The target is a YCII-related domain-containing protein from Cyanophyceae.

Target sequence: MAWFVKLEEGIVTKARFDAVVPEHLAWLAQLERQGHRPVSGYWADRRGCNGDGAGGMLLFWADSWEEADALVRQDPLIRHGCVRWTLHAWTTVFGSPGAH

Starting antibody Fv, with each chain numbered sequentially: VH: DVQLQESGPSLVKPSQTLSLTCSVTGDSVEFGYWSWIRKFPGNRLEYMGYVYYDGSTLYNPSLKSRISITRDTSKNQYYLDLNSVTTEDTATYYCANSSETYWGQGTLVTVSA VL: DIVLTQSPATLSVTPGNSVSLSCRASQSVSFSLHWYQQKSHESPRLLIKYSDTLQSGIPSRFRGRGRGTRFRLSINSVETEDFGMYFCQQLFSRIPTFGGGTKLEIK

Predicted complex (target, then binder):
Amino acid sequence: MAWFVKLEEGIVTKARFDAVVPEHLAWLAQLERQGHRPVSGYWADRRGCNGDGAGGMLLFWADSWEEADALVRQDPLIRHGCVRWTLHAWTTVFGSPGAH
Amino acid sequence: DVQLQESGPSLVKPSQTLSLTCSVTGDSVEFGYWSWIRKFPGNRLEYMGYVYYDGSTLYNPSLKSRISITRDTSKNQYYLDLNSVTTEDTATYYCANSSETYWGQGTLVTVSA
Amino acid sequence: DIVLTQSPATLSVTPGNSVSLSCRASQSVSFSLHWYQQKSHESPRLLIKYSDTLQSGIPSRFRGRGRGTRFRLSINSVETEDFGMYFCQQLFSRIPTFGGGTKLEIK
């Protein structure tokens, strides 16, 4: 079990991205109900945005890399092709992003 | 609302290529991924593969050497080609969107001499 | 490939009674499991996403549960419209796989 980080960068228009946001938020709520403790946000300074959509980060808890990879590929932003993304296993050095 | 409709021949001879079209309205094939799924006689479902928004594909390994899924964004369509068919490829073929909430009506394709 | 085994293959029930359908995965699929209903001459209809999330328009008598390798679909007080085929599908792997189905039929 570990924390995982999905980093993302929008690659579609803001209008196209925003159209998917309601489904994306529903998916985050599902992750929360399932105990994955998601913490999601976007870059307030817009650094890392190459399209009209926002770039950002999702931090979540998962049992394994296999589970984490499978879960993020169900993210509506990824399914609809709204973002370019990477996934990383994250080792906490200091602080707590929520429940361990 | 999103609608998907399969079209193509209902009869294909062994060794030929089965070619189907999925026409999409209410959404764009340039987003997400777009699937082909088939149902054999006896109710067994098989996920055949998909084409992703960037044109990349992922195929069921059991079909890898025979399957091709492509798209035409200007027509808002995507396609299935299954090469070298046999009678074992007789099935109802469905197209489906990436959330799998919208499926086509299905088209029965019979492979026989 | 992740194999999904559904049991029983056929389930005969009198309307008004409750049933539970089983889906077992050959390895963990987390909560990435969907349930479909397919009636004769119709396309599959998505009932439940992600093990337990009832889809819009699906009656509340349907309930899903499970995580990992063992999943169940429950139907409380089966109605005549519920007869047909039920399939589980895992989305944990890149290529989803389906269970062999359970036929729900009138007793």

Nothing here is measured in a lab; the structures and the effects on binding are all computed predictions.

The first design changes F to W at position H:31 (H: and L: mark the antibody's heavy and light chains, and target residues have no prefix). This CDR-H1 phenylalanine rests against R16 and H80. Predicted binding falls below that of the starting design, which remains the running best. Tryptophan keeps R16 but loses H80, although H:Y33 gains a hydrogen bond to R79. The larger ring may not fit against both residues.

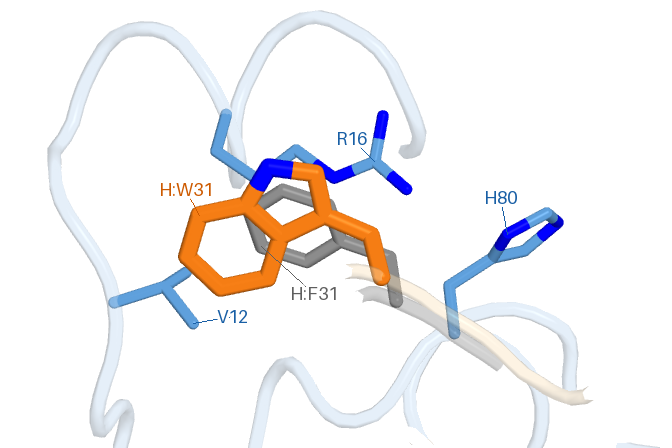
F to W at H:31 beside V12, R16 and H80, with the old side chain gray, the new one orange and target residues blue. Throughout, dashed lines are the polar contacts of just the one model drawn; only those that persist from model to model count as bonds in the text.

The next design combines F to Y at H:31, S to D at H:99 and F to Y at L:31. H:F31 touches R16 and H80, H:S99 in CDR-H3 grazes E23 and R79, and L:F31 in CDR-L1 nestles among Q30, L31, Q34, H36 and L71. The computed verdict is strongly detrimental. No reliable binding pose emerges, and the blame cannot be divided among the edits.

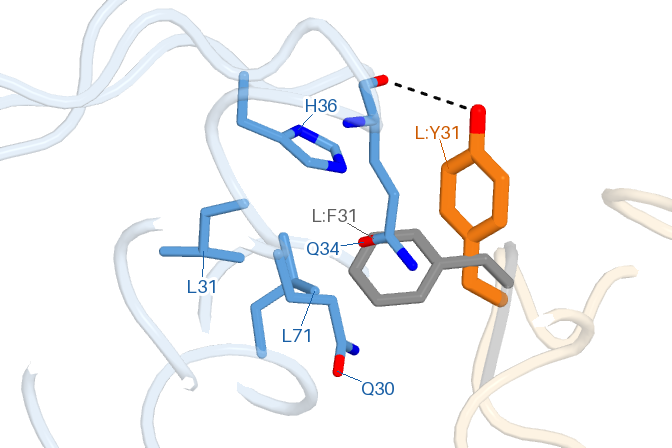
F to Y at L:31, with Q30, L31, Q34, H36 and L71.

Now comes F to M at L:31 alone, in that same cluster around the target's L31 and L71. Predicted affinity is sharply reduced, and the complex has no convincing pose. Methionine is hydrophobic too, so the site probably rewards the shape of a flat, rigid ring as well as its greasiness.

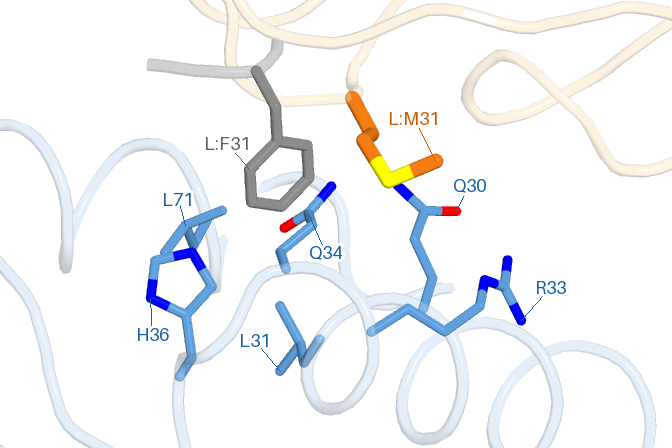
F to M at L:31, with Q30, L31, R33, Q34, H36 and L71.

Back on the heavy chain, F to I at H:31 replaces the ring lying against R16 and H80. This is expected to weaken binding greatly. The variant cannot be placed on the target with confidence, so there are no new contacts to explain the size of the loss.

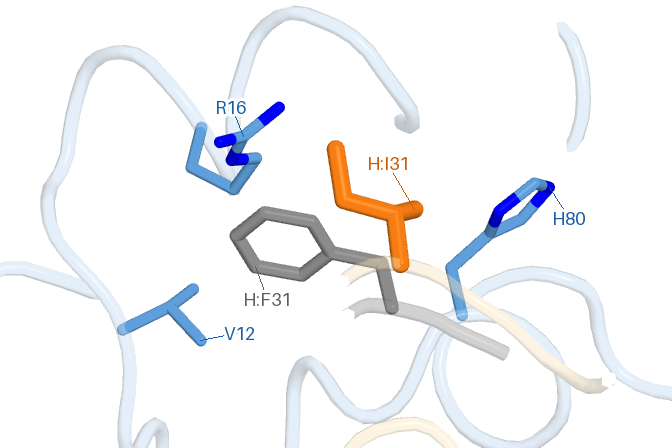
F to I at H:31, laid onto the earlier design's pose, with V12, R16 and H80.

Y to F at H:52 removes the hydroxyl from a CDR-H2 tyrosine that hydrogen-bonds to the backbone of I78. The prediction is a loss relative to the running best. Phenylalanine makes no lasting contact, and L:R94 stops packing on R73, while H:Y33 picks up a hydrogen bond to R79. The hydroxyl seems to be what ties this ring to the target.

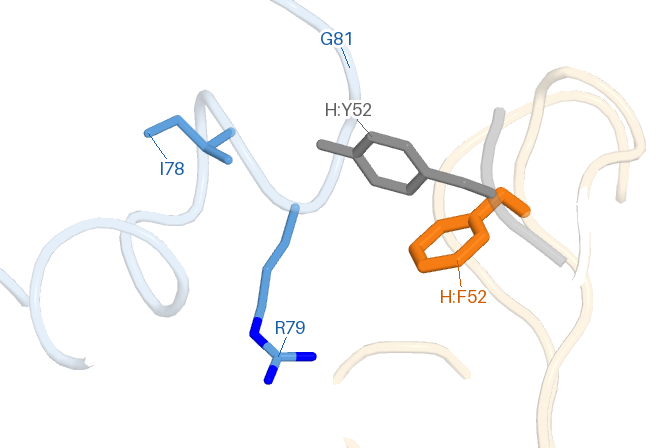
Y to F at H:52, with I78, R79 and G81.

S to Y at H:99 enlarges the serine that only brushes E23 and R79. The modelled effect is inconsequential, and the serine stays. Tyrosine does pack against R79, but covering more of a flexible arginine apparently adds little.

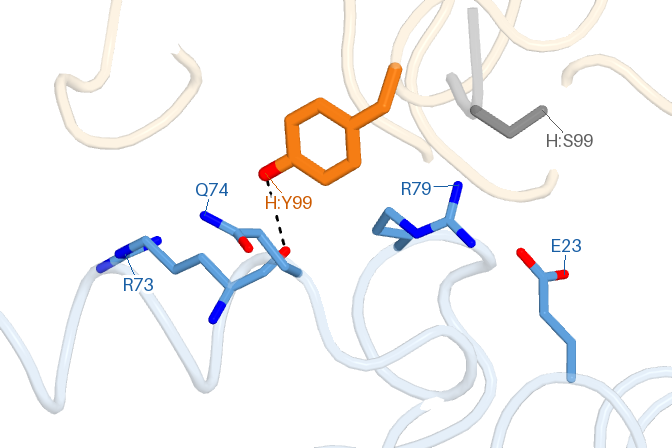
S to Y at H:99, with E23, R73, Q74 and R79.

The next design makes three edits: L to G at H:58, S to N at H:98 and Y to T at L:50. H:L58 in CDR-H2 has no regular partner, and H:S98 in CDR-H3 skims R79 and H80. L:Y50 in CDR-L2 packs on Q30 and Q74, with a backbone hydrogen bond to Q30. Predicted affinity improves, and all three edits enter the running best.

H:G58 is still out of contact, but H:N98 packs on H80, L:T50 adds a further hydrogen bond to Q30, and H:S99 bonds to R79. In exchange, L:F31 loses H36 and L:T53 gives up its bonds to Q30 and R33. Small polar side chains may suit these polar partners, though no single edit can claim the gain.

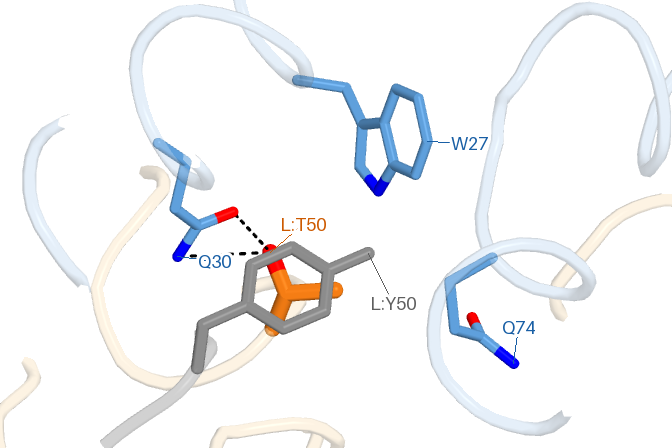
Y to T at L:50, with W27, Q30 and Q74.

On this new base come F to Y at L:31, T back to Y at L:50 and I to P at L:95. L:F31 sits against Q30, L31, Q34 and L71, L:T50 bonds to Q30, and L:I95 in CDR-L3 has no steady contact. The combination is expected to weaken binding severely, and it yields no trustworthy pose. A hydroxyl near leucines, a bulkier L:50 or a loop stiffened by proline could each contribute.

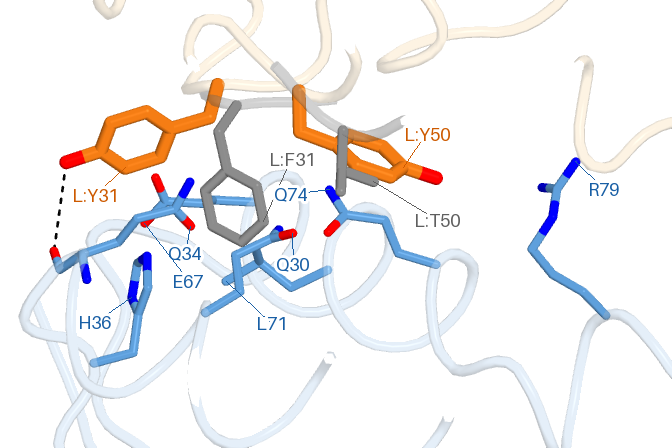
F to Y at L:31 and T to Y at L:50, with Q30, Q34, H36, E67, L71, Q74 and R79.

R to D at L:94 reverses a charge in CDR-L3. The arginine forms a salt bridge with D69 and also packs on R73, close to its like charge. The predicted result is a large loss, with no dependable pose. Aspartate might attract R73, but it is short and would repel D69, which suggests that the salt bridge outweighs the awkward neighbor.

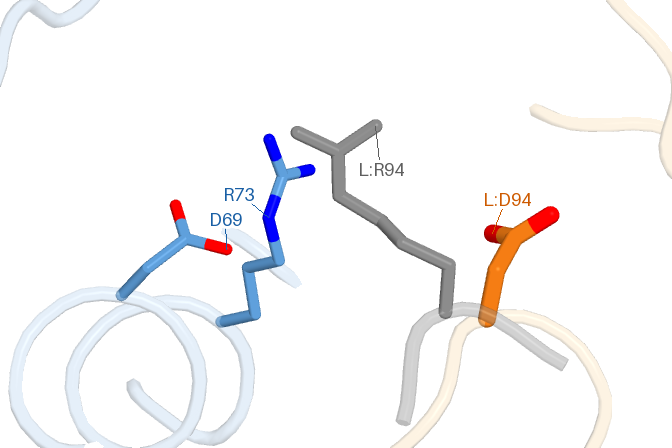
R to D at L:94, with D69 and R73.

N to S at H:98 restores the original residue where asparagine leans on H80. The computed verdict is neutral, so asparagine stays. Serine makes a backbone hydrogen bond to R79, while H:S99 loses its own bond to that residue. The earlier three-edit gain therefore seems not to depend much on this asparagine.

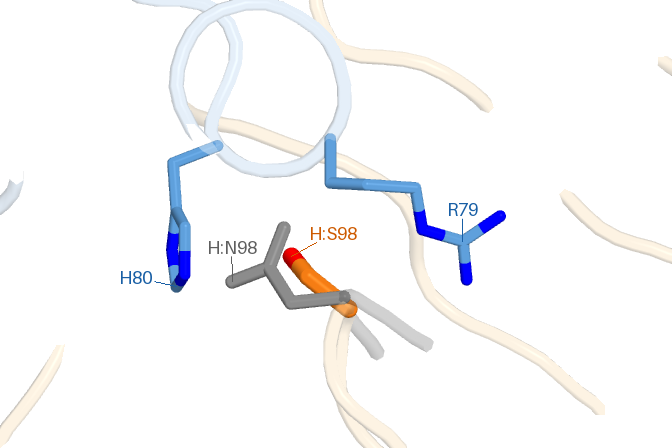
N to S at H:98, with R79 and H80.

F to Y at L:31 is now tried by itself, adding a hydroxyl to the ring that touches Q30, L31, Q34 and L71. Predicted affinity drops steeply. Tyrosine holds on to Q34 alone, and its neighbors rearrange: L:D52 loses its hydrogen bond to Q30 and L:R67 its bond to Q34, while L:T53 gains one to Q30. In this setting, the polar tip probably keeps the ring from settling against the leucines.

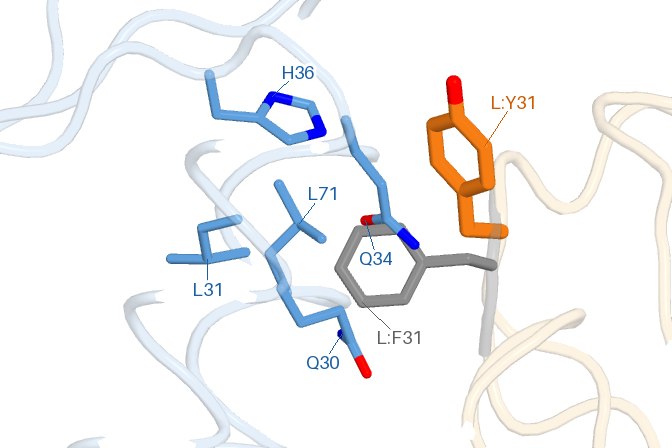
F to Y at L:31, with Q30, L31, Q34, H36 and L71.

Y to N at H:53 shrinks a CDR-H2 residue that packs on I11. It is expected to improve binding, and it joins the running best. Asparagine lies against G81 and hydrogen-bonds to its backbone. H:Y52 now touches G81 too, H:Y33 forms a backbone-to-backbone bond with R79, and L:F92 packs on E66. Glycine leaves its backbone exposed, and a short amide likely fits there better than a large ring.

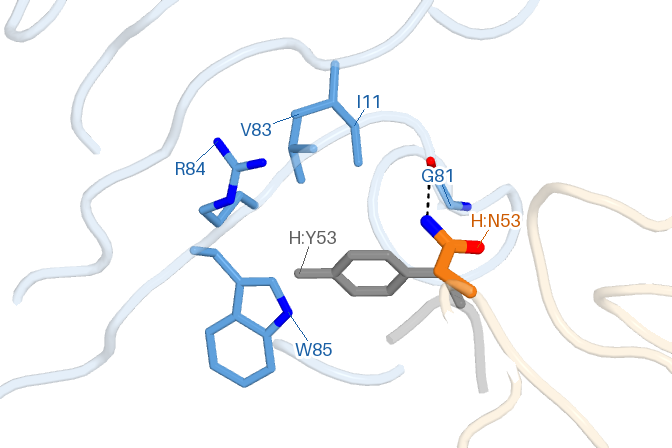
Y to N at H:53, with I11, G81, V83, R84 and W85.

S to L at L:32 alters a CDR-L1 serine that by now hardly reaches A70 and Q74. The prediction is a gain over the running best, and the edit is kept. Leucine packs against A70, L71 and Q74. It appears to cover nonpolar helix surface that serine left open, extending the patch held by L:F31.

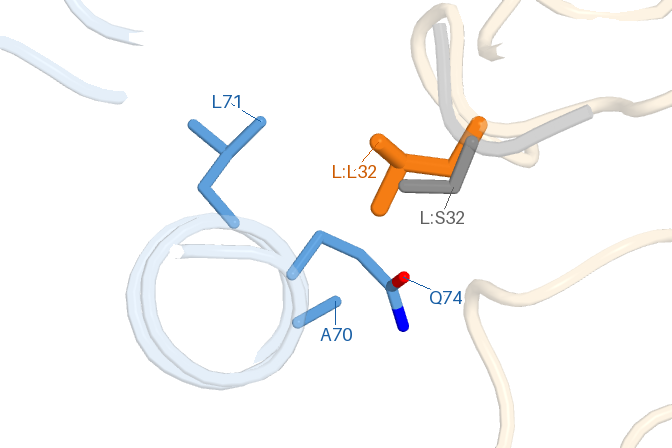
S to L at L:32, with A70, L71 and Q74.

The next design joins N to Y at H:98, F to Y at L:31 and L to I at L:91. H:N98 currently packs on and hydrogen-bonds to R79 and H80, while L:F31 touches Q30, L31, Q34 and L71. L:L91 in CDR-L3 lies against Q74 and bonds to it through the backbone. The modelled effect is negligible, and none of the edits is kept.

H:Y98 preserves the packing but loses the bond to H80, although H:G32 gains a backbone bond there. L:I91 behaves like leucine, and L:Y31 now reaches Q30, Q34 and L71. The cost of that tyrosine evidently depends on its surroundings. L:L32 may steady it, or the other edits may compensate.

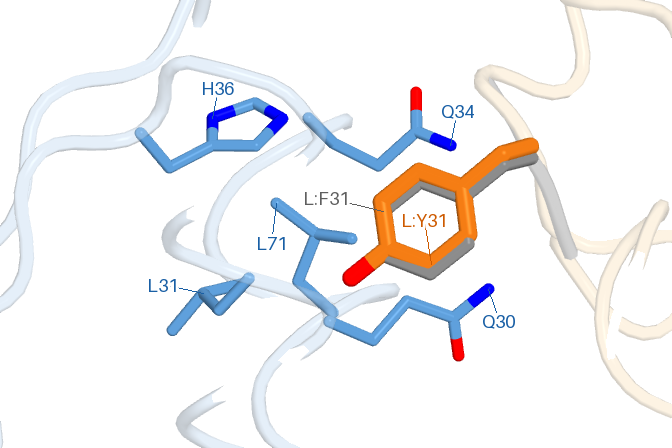
F to Y at L:31, with Q30, L31, Q34, H36 and L71.

F to V at H:31 trims a ring that now rests on V12 and R16. Predicted affinity is about unchanged, and phenylalanine stays. Valine touches only R16. The contacts don't explain why it passes when the similar isoleucine fared so badly, though the interface around it has changed since then.

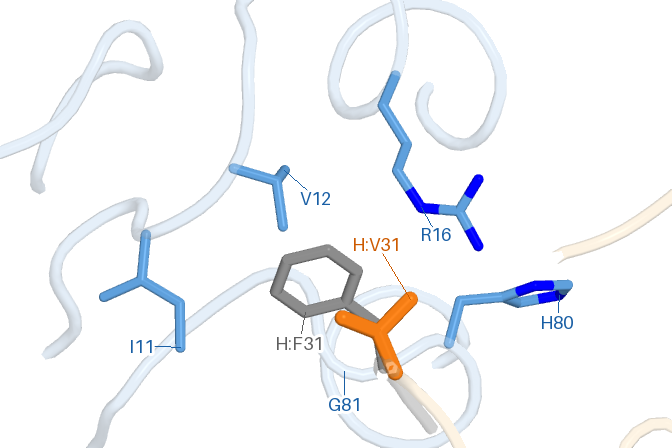
F to V at H:31, with I11, V12, R16, H80 and G81.

Y to N at H:33 replaces a CDR-H1 tyrosine that packs on R79 and pairs with it backbone to backbone. This is expected to leave binding as is, so it is not carried forward. Asparagine keeps both interactions, suggesting that backbone placement matters more here than the ring.

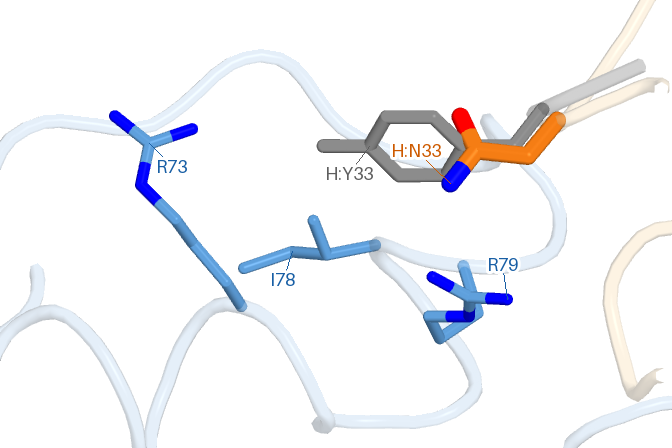
Y to N at H:33, with R73, I78 and R79.

G to A at H:32 adds a methyl group to a CDR-H1 glycine in glancing contact with R79, H80 and G81. The prediction is parity with the running best, and glycine remains. Alanine packs on H80, H:S99 engages R79 and H:E100 bonds to H80, but H:Y33 loses its backbone pairing with R79. These changes may simply cancel.

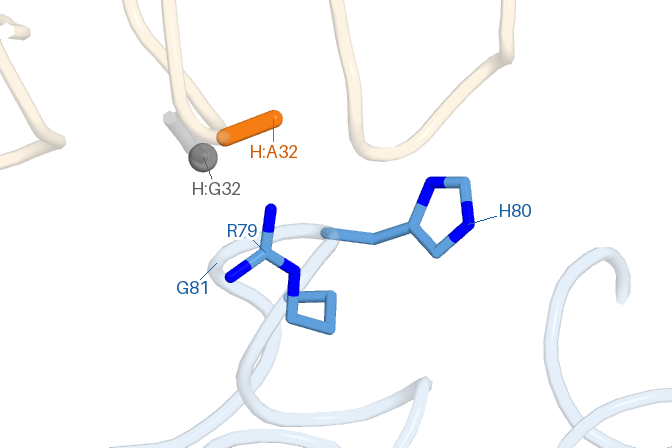
G to A at H:32, with R79, H80 and G81.

The best design overall carries Y to N at H:53, L to G at H:58, S to N at H:98, S to L at L:32 and Y to T at L:50. It is predicted to bind far better than the starting design, with a confidently modelled interface.

Its sequence: VH: DVQLQESGPSLVKPSQTLSLTCSVTGDSVEFGYWSWIRKFPGNRLEYMGYVYNDGSTGYNPSLKSRISITRDTSKNQYYLDLNSVTTEDTATYYCANNSETYWGQGTLVTVSA VL: DIVLTQSPATLSVTPGNSVSLSCRASQSVSFLLHWYQQKSHESPRLLIKTSDTLQSGIPSRFRGRGRGTRFRLSINSVETEDFGMYFCQQLFSRIPTFGGGTKLEIK

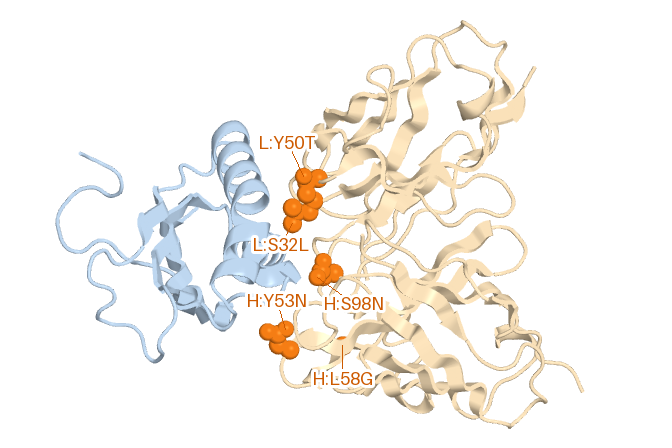
The final complex, with the target pale blue, the binder pale orange and side chains that differ from the start as orange spheres.

For this target, the predictions favor hydrophobic cover over the helical patch around L31, A70 and L71, with phenylalanine at L:31 and leucine at L:32. Polar partners surround that patch in the model. L:T50 and L:D52 bond to Q30, and salt bridges join L:D52 to R33, L:K49 to E23, L:R67 to E67 and L:R94 to D69. Of those charged positions, only L:94 is tested, and it prefers arginine to aspartate.

Along I78 to G81, the predictions favor hydrogen bonds to the target's backbone, made by the tyrosine hydroxyl at H:52 and a compact asparagine at H:53. H:33 and H:98 also hold this stretch but seem tolerant of different side chains, and extra bulk at H:32 or H:99 brings no predicted benefit. Near R16, phenylalanine is the safest choice at H:31, with valine tolerated in the improved interface.

The predictions argue against methionine at L:31, aspartate at L:94, phenylalanine at H:52, and tryptophan or isoleucine at H:31. Tyrosine at L:31 is also a risk, tolerated only in the company of other edits.